# Designing a minibinder against a bacterial HTH gntR-type domain-containing protein

The target, an HTH gntR-type domain-containing protein, has this sequence: MIQLNYRDARPIYEQVRDGLRHLVVTGALQAGDKLPSVRALASSLAINPNTIQRAYESLEQEGYLYTVAGKGSFAAPQADVNAARRDRLLREFDASAAELLFLGMTAGELAGRLEAAARQTVREERSYD

The starting binder has this sequence: MSLEELLEKLFSYYENGMIDEMSYEISQLDEKEFRDFADYVNELDEEEYAMFLLKFIIIYRQR

This is the structural model for those sequences.
């Protein structure tokens, strides 16, 4: 459940966002479960509504919630959550790769790094059989 | 039991920290009853029920 720790190094906004994300990722909130309104949750936690709104908006942009106009915000299906995480990671990967190529790395050097990472994963699995 | 009566009962358990009693009552609900109750509480849109509703859903999903 969401518990705020005012001595935590994280801003309150991040604590709310991270708590809700955890509930969705773990399946404690499942597809179509409706979240409380921004206003109601902010009042319940005794914090600024803008803080809750930022958390809901961030989670929606990340793919963990969706909004239906006039109906509110809902937990996204686990499959959509996983797809959103993969798509974001791939976009970040592509951006980083493009910058490395611009800085003078060759595609072969990048492929080599990926192959080494893949071999490390395969080697670890075979070592523990 | 009406939705209002169920809310009064469950919210009383919630306010008093009687989570075991709350969990037992929630375990008696089927999926339709769960959805009807959650929708009912959401339509009220009252601040005092926001964290209660989240707890209700979490308890139901953990059954």
């Amino acid at each position: 459940m969401i518990q705020l720790n005012y001595r935590d190094a994280r801003p309150i906004y991040e604590q709310v966002r991270d708590g809700l994300r955890h509930l969705v990722v773990t399946g404690a909130l499942q597809a179509g479960d409706k979240l409380p309104s921004v206003r109601a949750l902010a009042s319940s936690l005794a914090i600024n509504p803008n803080t809750i709104q930022r958390a809901y908006e961030s989670l929606e942009q990340e793919g963990y919630l969706y909004t239906v106009a006039g109906k509110g915000s809902f937990a996204a299906p686990q499959a959509d959550v996983n797809a959103a995480r993969r798509d974001r990671l791939l976009r970040e990967f592509d951006a980083s790769a493009a910058e490395l190529l611009f800085l003078g790395m060759t595609a072969g050097e990048l492929a080599g790094r990926l192959e080494a990472a893949a071999r490390q994963t395969v080697r670890e699995e075979r070592s523990y059989d | 039991m009406s939705l209002e009566e169920l809310l009064e009962k469950l919210f009383s358990y919630y306010e008093n920290g009687m989570i075991d009693e709350m969990s037992y009552e929630i375990s008696q609900l089927d999926e339709k009853e769960f959805r009807d109750f959650a929708d009912y509480v959401n339509e009220l849109d009252e601040e005092e029920y926001a964290m209660f509703l989240l707890k209700f859903i979490i308890i139901y999903r953990q059954r």

Every structure and outcome here is a computer prediction, and none comes from a laboratory measurement.

## Helix 4 and the loop before it

Does changing the binder's arginine 61 to asparagine weaken predicted binding? Yes, it does. Arg61, in the binder's helix 4, rests against the target's Ala28 and Gln30 and forms a salt bridge with its Asp33. The mutant cannot be placed reliably on the target, perhaps because asparagine is too short to keep those contacts.

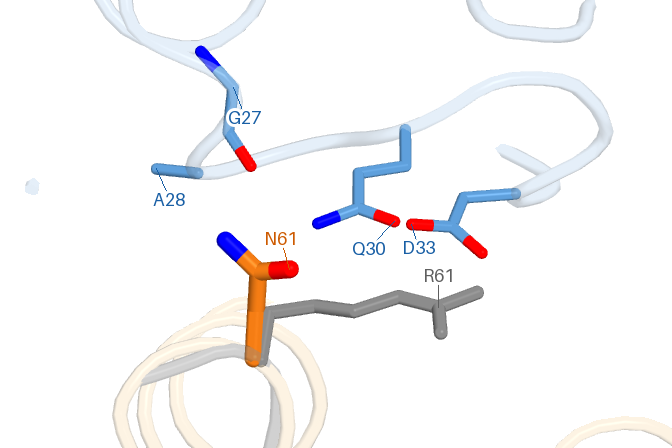
Arginine 61 to asparagine, overlaid on the earlier pose, with the old side chain gray, the new one orange, and target Gly27, Ala28, Gln30 and Asp33 blue. These views use one predicted model apiece and draw its polar contacts as dashes; the description keeps to bonds found in a majority of the models.

With glutamate 47 to lysine and isoleucine 58 to arginine, both in helix 4, how does the mutant compare with the best design so far? It is predicted to bind comparably. Lys47 still touches the target's Ser43 but loses glutamate's hydrogen bond to it. Position 58 moves from target Leu23 to Ala28, which the binder's Gln62 now also meets. Losses and gains may cancel, and neither edit is kept.

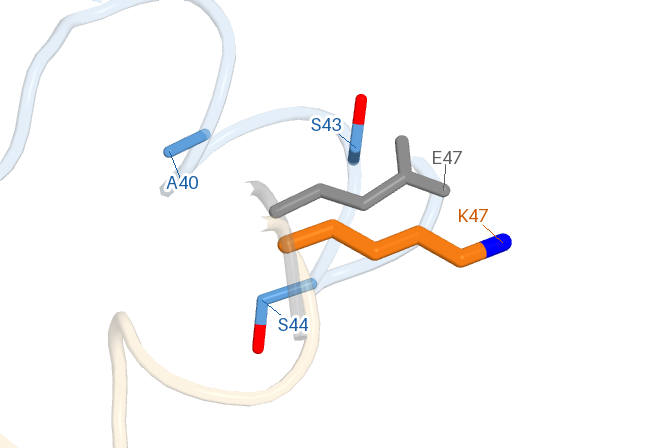
Glutamate 47 to lysine, beside target Ala40, Ser43 and Ser44.

Which way does predicted binding move with glutamate 47 to aspartate? It stays about level. The shorter acid keeps both the packing and the hydrogen bond with target Ser43, and adds a salt bridge to target Arg39. A new charge pair need not bring a gain, possibly because water competes for both partners. Glu47 stays.

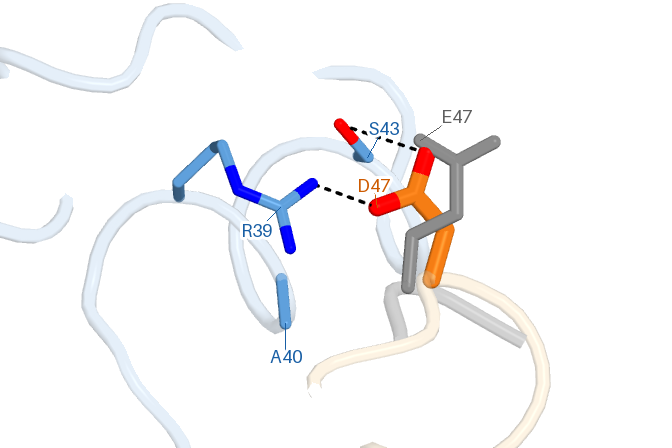
Glutamate 47 to aspartate, beside target Arg39, Ala40 and Ser43.

Does combining asparagine 42 to glutamine with aspartate 45 to tyrosine make the binder less effective? Yes, predicted binding falls. Asn42, in helix 3, lies against the target's Lys34, while Asp45, in the following loop, hydrogen-bonds to its Ser37. Both replacements are larger and might crowd this site, but the mutant's placement is uncertain and neither edit can be singled out.

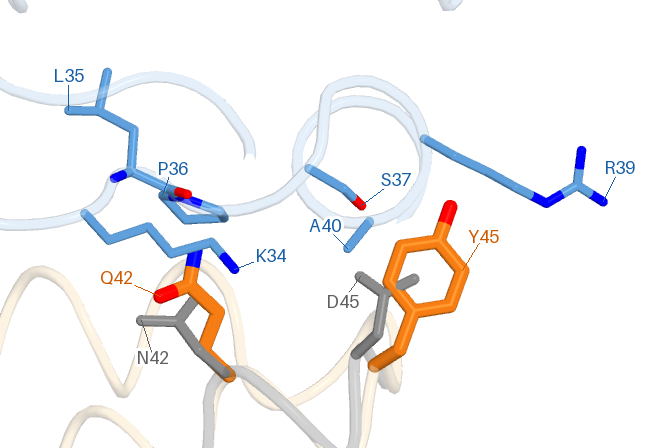
Asparagine 42 to glutamine and aspartate 45 to tyrosine, overlaid on the earlier pose, with target Lys34, Pro36, Ser37 and Arg39.

How does the binder fare with aspartate 45 to serine alone? It is predicted to bind far worse, and no dependable arrangement of the complex emerges. Serine can form hydrogen bonds and is too small to crowd the site, so the link to target Ser37 probably depends on aspartate's reach or negative charge.

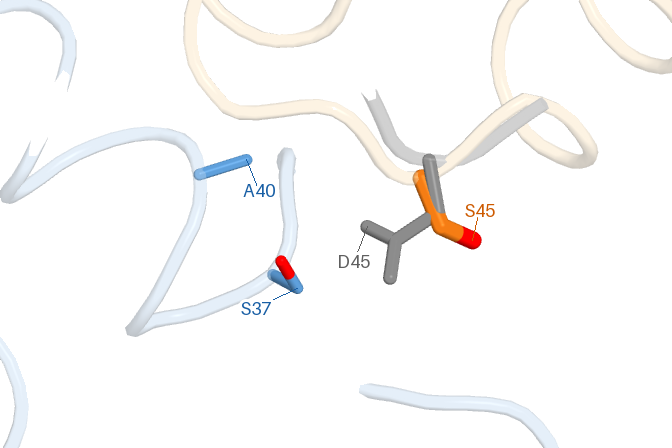
Aspartate 45 to serine, overlaid on the earlier pose, with target Ser37 and Ala40.

Where does predicted binding go with aspartate 45 to phenylalanine plus arginine 61 to glycine? Steeply down, with no trustworthy pose. Phenylalanine's ring cannot replace the hydrogen bond to target Ser37, and glycine offers no side chain to target Asp33. Glycine also tends to loosen helices. Either edit, or both, could account for the loss.

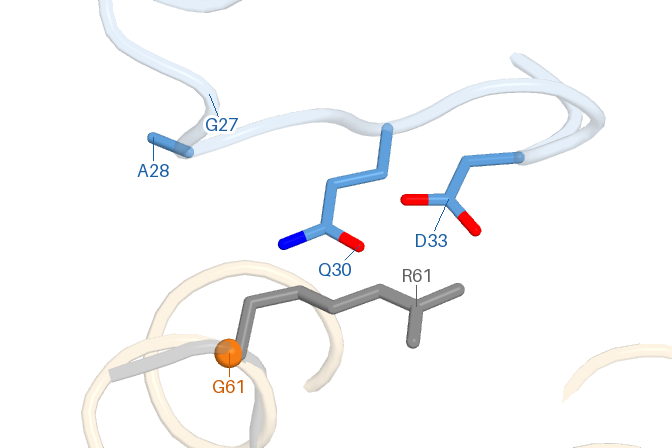
Arginine 61 to glycine, overlaid on the earlier pose, with target Ala28, Gln30 and Asp33.

## The end of helix 4 and the target's loop

Does isoleucine 57 to valine leave the mutant behind the best design so far? Yes, it is expected to bind less well. Ile57 sits against the target's Leu29 and Asp33. Valine is only one carbon smaller, yet the model no longer settles on a clear pose, which suggests that this spot needs filling.

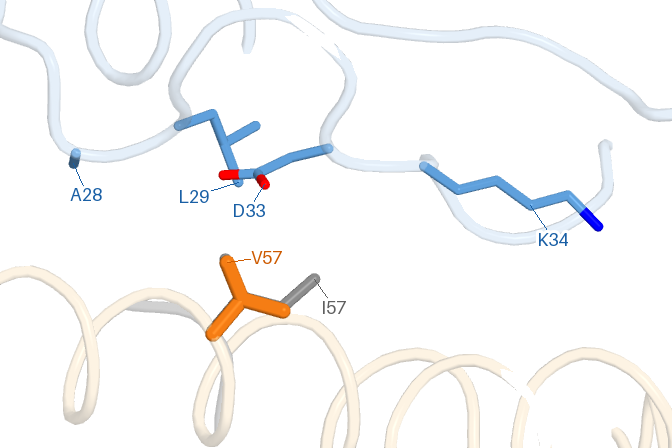
Isoleucine 57 to valine, beside target Ala28, Leu29, Asp33 and Lys34.

How does arginine 61 to lysine compare? Predicted binding is worse, and the docking is uncertain. Lysine keeps the positive charge, but its single amino group may not engage target Asp33 as arginine's broad, flat tip does. Charge alone seems insufficient.

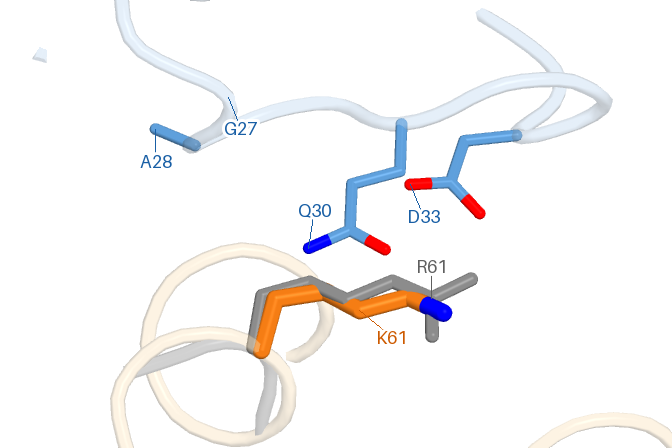
Arginine 61 to lysine, overlaid on the earlier pose, with target Ala28, Gln30 and Asp33.

In which direction does arginine 61 to leucine take predicted binding? Downward, again without a reliable placement. Leucine could in principle lie against target Ala28, but it cannot pair with Asp33, so the position appears to need more than a hydrophobic surface.

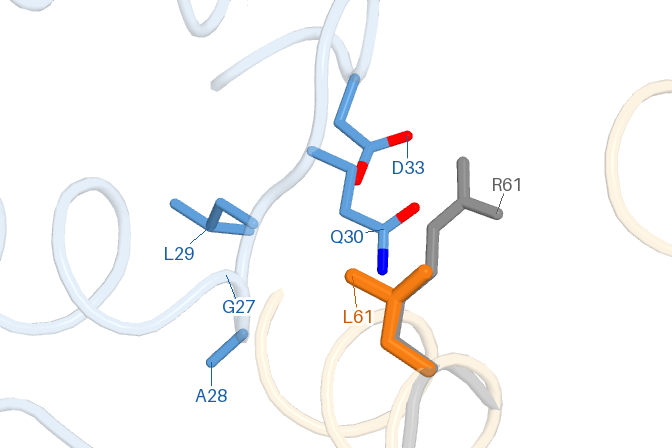
Arginine 61 to leucine, overlaid on the earlier pose, with target Ala28, Leu29, Gln30 and Asp33.

Does isoleucine 58 to threonine weaken the interaction? No, the mutant is predicted to bind better, and it becomes the best design so far. Ile58 touches the target's Leu23, whereas Thr58 touches Ala28. A smaller, more polar side chain may let the helix settle against the target's loop. The change of partner alone does not explain the gain, since Arg58 also reached Ala28.

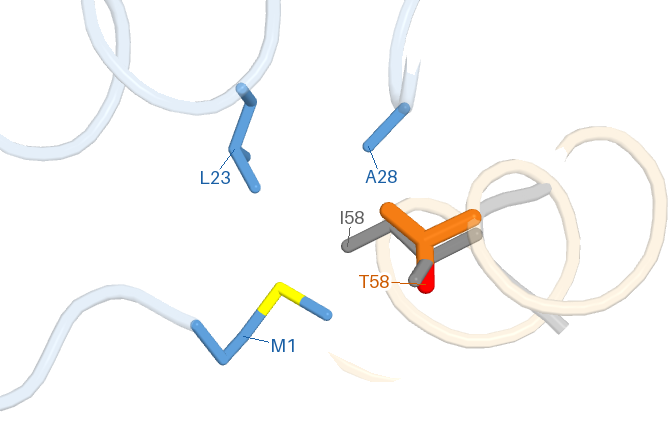
Isoleucine 58 to threonine, beside target Met1, Leu23 and Ala28.

## Both ends of helix 4

How do aspartate 45 to threonine and alanine 50 to serine perform together? They are predicted to bind worse than the best design so far. In that design, Asp45 hydrogen-bonds to target Ser37 and holds target Arg39 through a salt bridge and a backbone hydrogen bond. Thr45 makes no lasting contact. Ala50, in helix 4, nestles against the target's Pro36, Ala40 and Leu41, while Ser50 instead bonds to the backbone of Ser37.

The binder shifts, and although its Glu47 finds new hydrogen bonds, its Asn42 loses one to the backbone of target Lys34. The edits' separate effects are unknown.

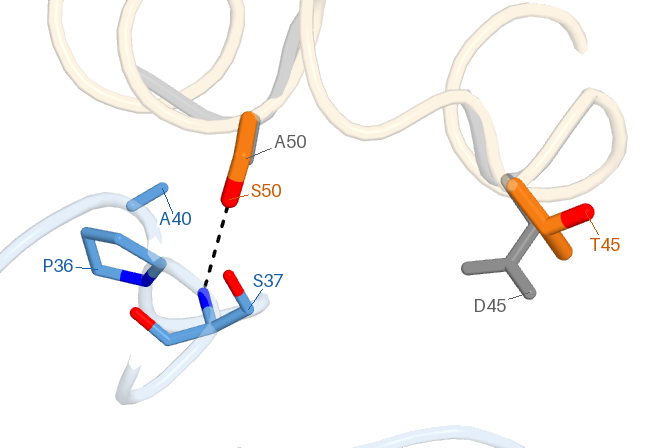
Aspartate 45 to threonine and alanine 50 to serine, with the old binder overlaid on the new pose, beside target Pro36, Ser37 and Ala40.

Which way does predicted binding go with isoleucine 57 to asparagine and threonine 58 to tryptophan? Sharply downward, and the mutant has no convincing pose. Asparagine puts a small polar group where isoleucine met target Leu29, and tryptophan may be too bulky beside target Ala28. Either explanation could hold.

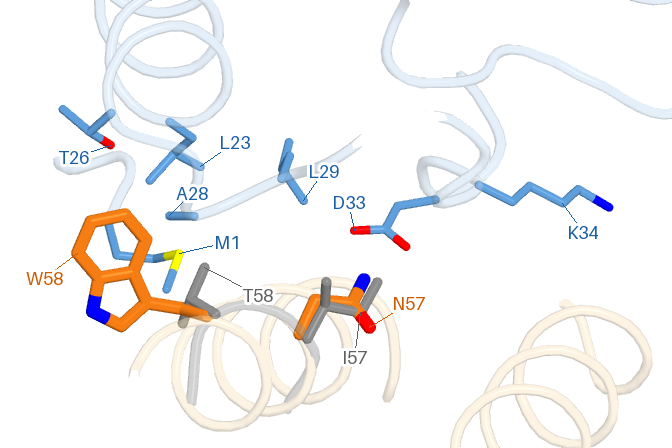
Isoleucine 57 to asparagine and threonine 58 to tryptophan, overlaid on the earlier pose, with target Leu23, Ala28, Leu29 and Asp33.

Does alanine 50 to glutamate lower predicted binding? Yes. Glu50 still touches the target's Pro36 and Ala40 and adds hydrogen bonds to Ser37, but it gives up Leu41. The binder moves, breaking Asp45's hydrogen bonds to target Ser37 and Arg39, and Asn42's to target Lys34. As in the Ser50 mutant, a polar group here seems to claim Ser37 at its neighbors' expense.

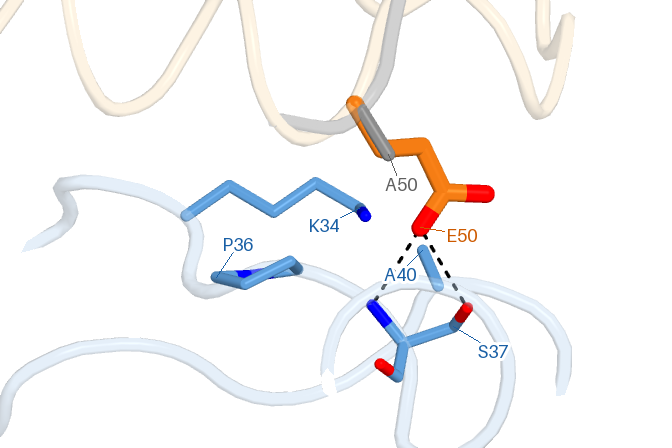
Alanine 50 to glutamate, with the old binder overlaid on the new pose, beside target Lys34, Pro36, Ser37 and Ala40.

How does isoleucine 57 to tyrosine measure up? It is predicted to bind better and becomes the best design so far, with Thr58 retained. Tyr57 keeps the contacts with target Leu29 and Asp33, then extends to Lys34 and hydrogen-bonds to its backbone. The binder's Glu47 and Arg61 also gain hydrogen bonds, to target Ser43 and Gln30 respectively. The ring plausibly fills space that valine leaves empty, while the hydroxyl satisfies the target's backbone.

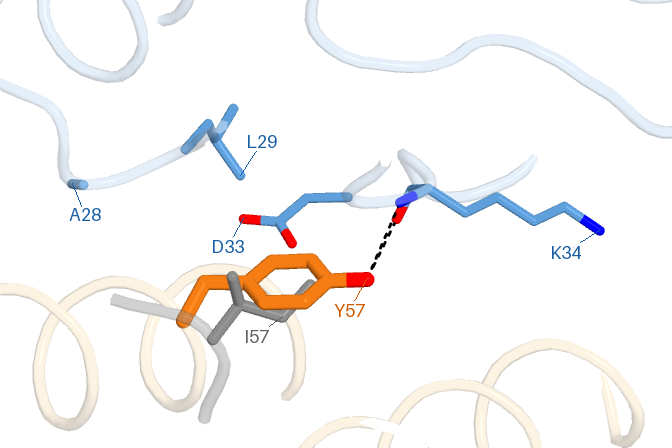
Isoleucine 57 to tyrosine, beside target Ala28, Leu29, Asp33 and Lys34.

With Tyr57 in place, where does arginine 61 to lysine send predicted binding? A long way down. Lys61 stays against target Ala28 but turns to the backbone of Thr26, abandoning Gln30 and the salt bridge with Asp33. The binder's Arg35, Glu47 and Met51 lose contacts too. This supports the idea that position 61 helps seat the whole binder by holding Asp33.

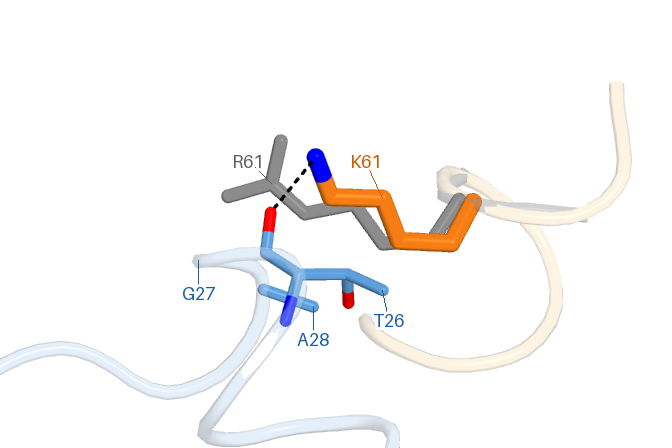
Arginine 61 to lysine, with the old binder overlaid on the new pose, beside target Thr26, Gly27 and Ala28.

Does pairing glutamate 47 to proline with arginine 61 to histidine reduce binding? No, it is predicted to improve, and both edits join Tyr57 and Thr58 in the best design so far. Pro47 gives up the hydrogen bond to target Ser43 but lies against both Ser43 and Ala40. Proline is often comfortable at the start of a helix, as here.

His61 trades the salt bridge with target Asp33 for a hydrogen bond to it, still touches Gln30, and exchanges Ala28 for Leu29, which the binder's Leu54 now also reaches. Like arginine, histidine offers a flat group that donates hydrogen bonds. Neither edit is tested alone, so the gain belongs to the pair.

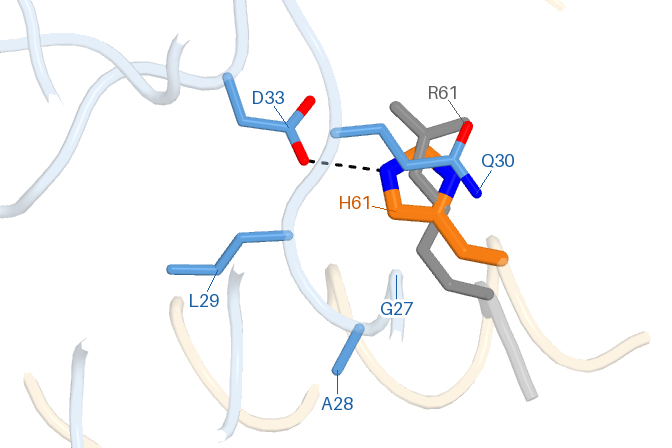
Arginine 61 to histidine, beside target Ala28, Leu29, Gln30 and Asp33.

## The middle of helix 4

How does leucine 54 to serine compare with the best design so far? It is predicted to bind far worse. Leu54 fits among the target's Met1, Leu29 and Pro36, whereas Ser54 only grazes Met1 and Leu23. The binder's Asn42 also loses its hydrogen bond to target Lys34, and its Ala50 parts from target Ala40. Serine probably leaves a gap in the hydrophobic center of the interface.

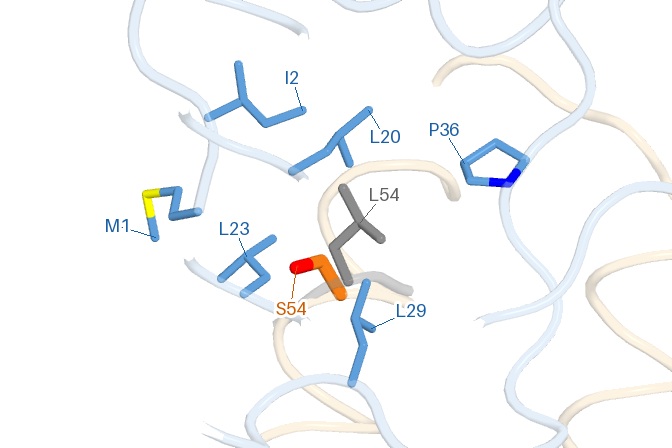
Leucine 54 to serine, beside target Met1, Leu23, Leu29 and Pro36.

## The interface as a whole

The best design overall carries Pro47, Tyr57, Thr58 and His61. Its interface is modelled with confidence, and it is predicted to bind far better than the starting binder.

Its sequence is: MSLEELLEKLFSYYENGMIDEMSYEISQLDEKEFRDFADYVNELDEPEYAMFLLKFYTIYHQR

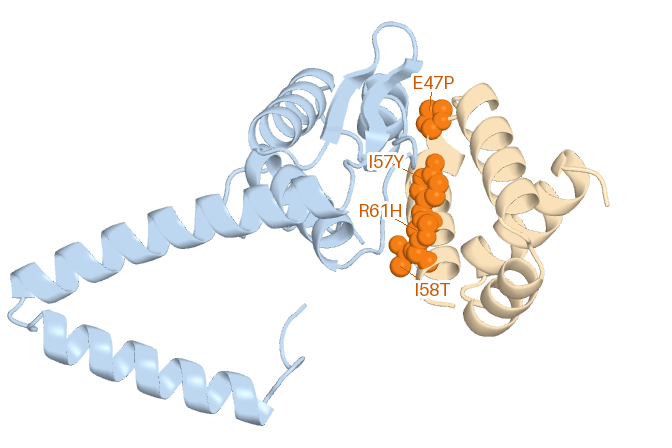
The final complex, with the target pale blue, the binder pale orange, and side chains that differ from the start as orange spheres.

The predictions favor a binder that lays helix 4 across the target's hydrophobic patch and secures it with polar contacts on either side. In the center, they favor small, nonpolar Ala50 against target Pro36, Ala40 and Leu41, and larger, hydrophobic Leu54 against target Met1, Leu29 and Pro36. The binder's Met51 and Lys55 also cover target Met1, though neither is varied.

On one side, they favor Asp45 facing target Ser37 and Arg39, with the binder's Asn42 bonded to the backbone of target Lys34. Position 47 appears more tolerant, with proline in the best combination. On the other side, they favor Tyr57 reaching target Lys34, compact Thr58 beside target Ala28, and a flat hydrogen-bond donor at 61, histidine or arginine, engaging target Asp33.

They argue against replacing Asp45, putting polar groups at 50, shrinking 54 or 57, or using lysine, leucine or asparagine at 61. An extra hydrogen bond is a poor bargain in these models if it shifts the binder away from contacts it already has.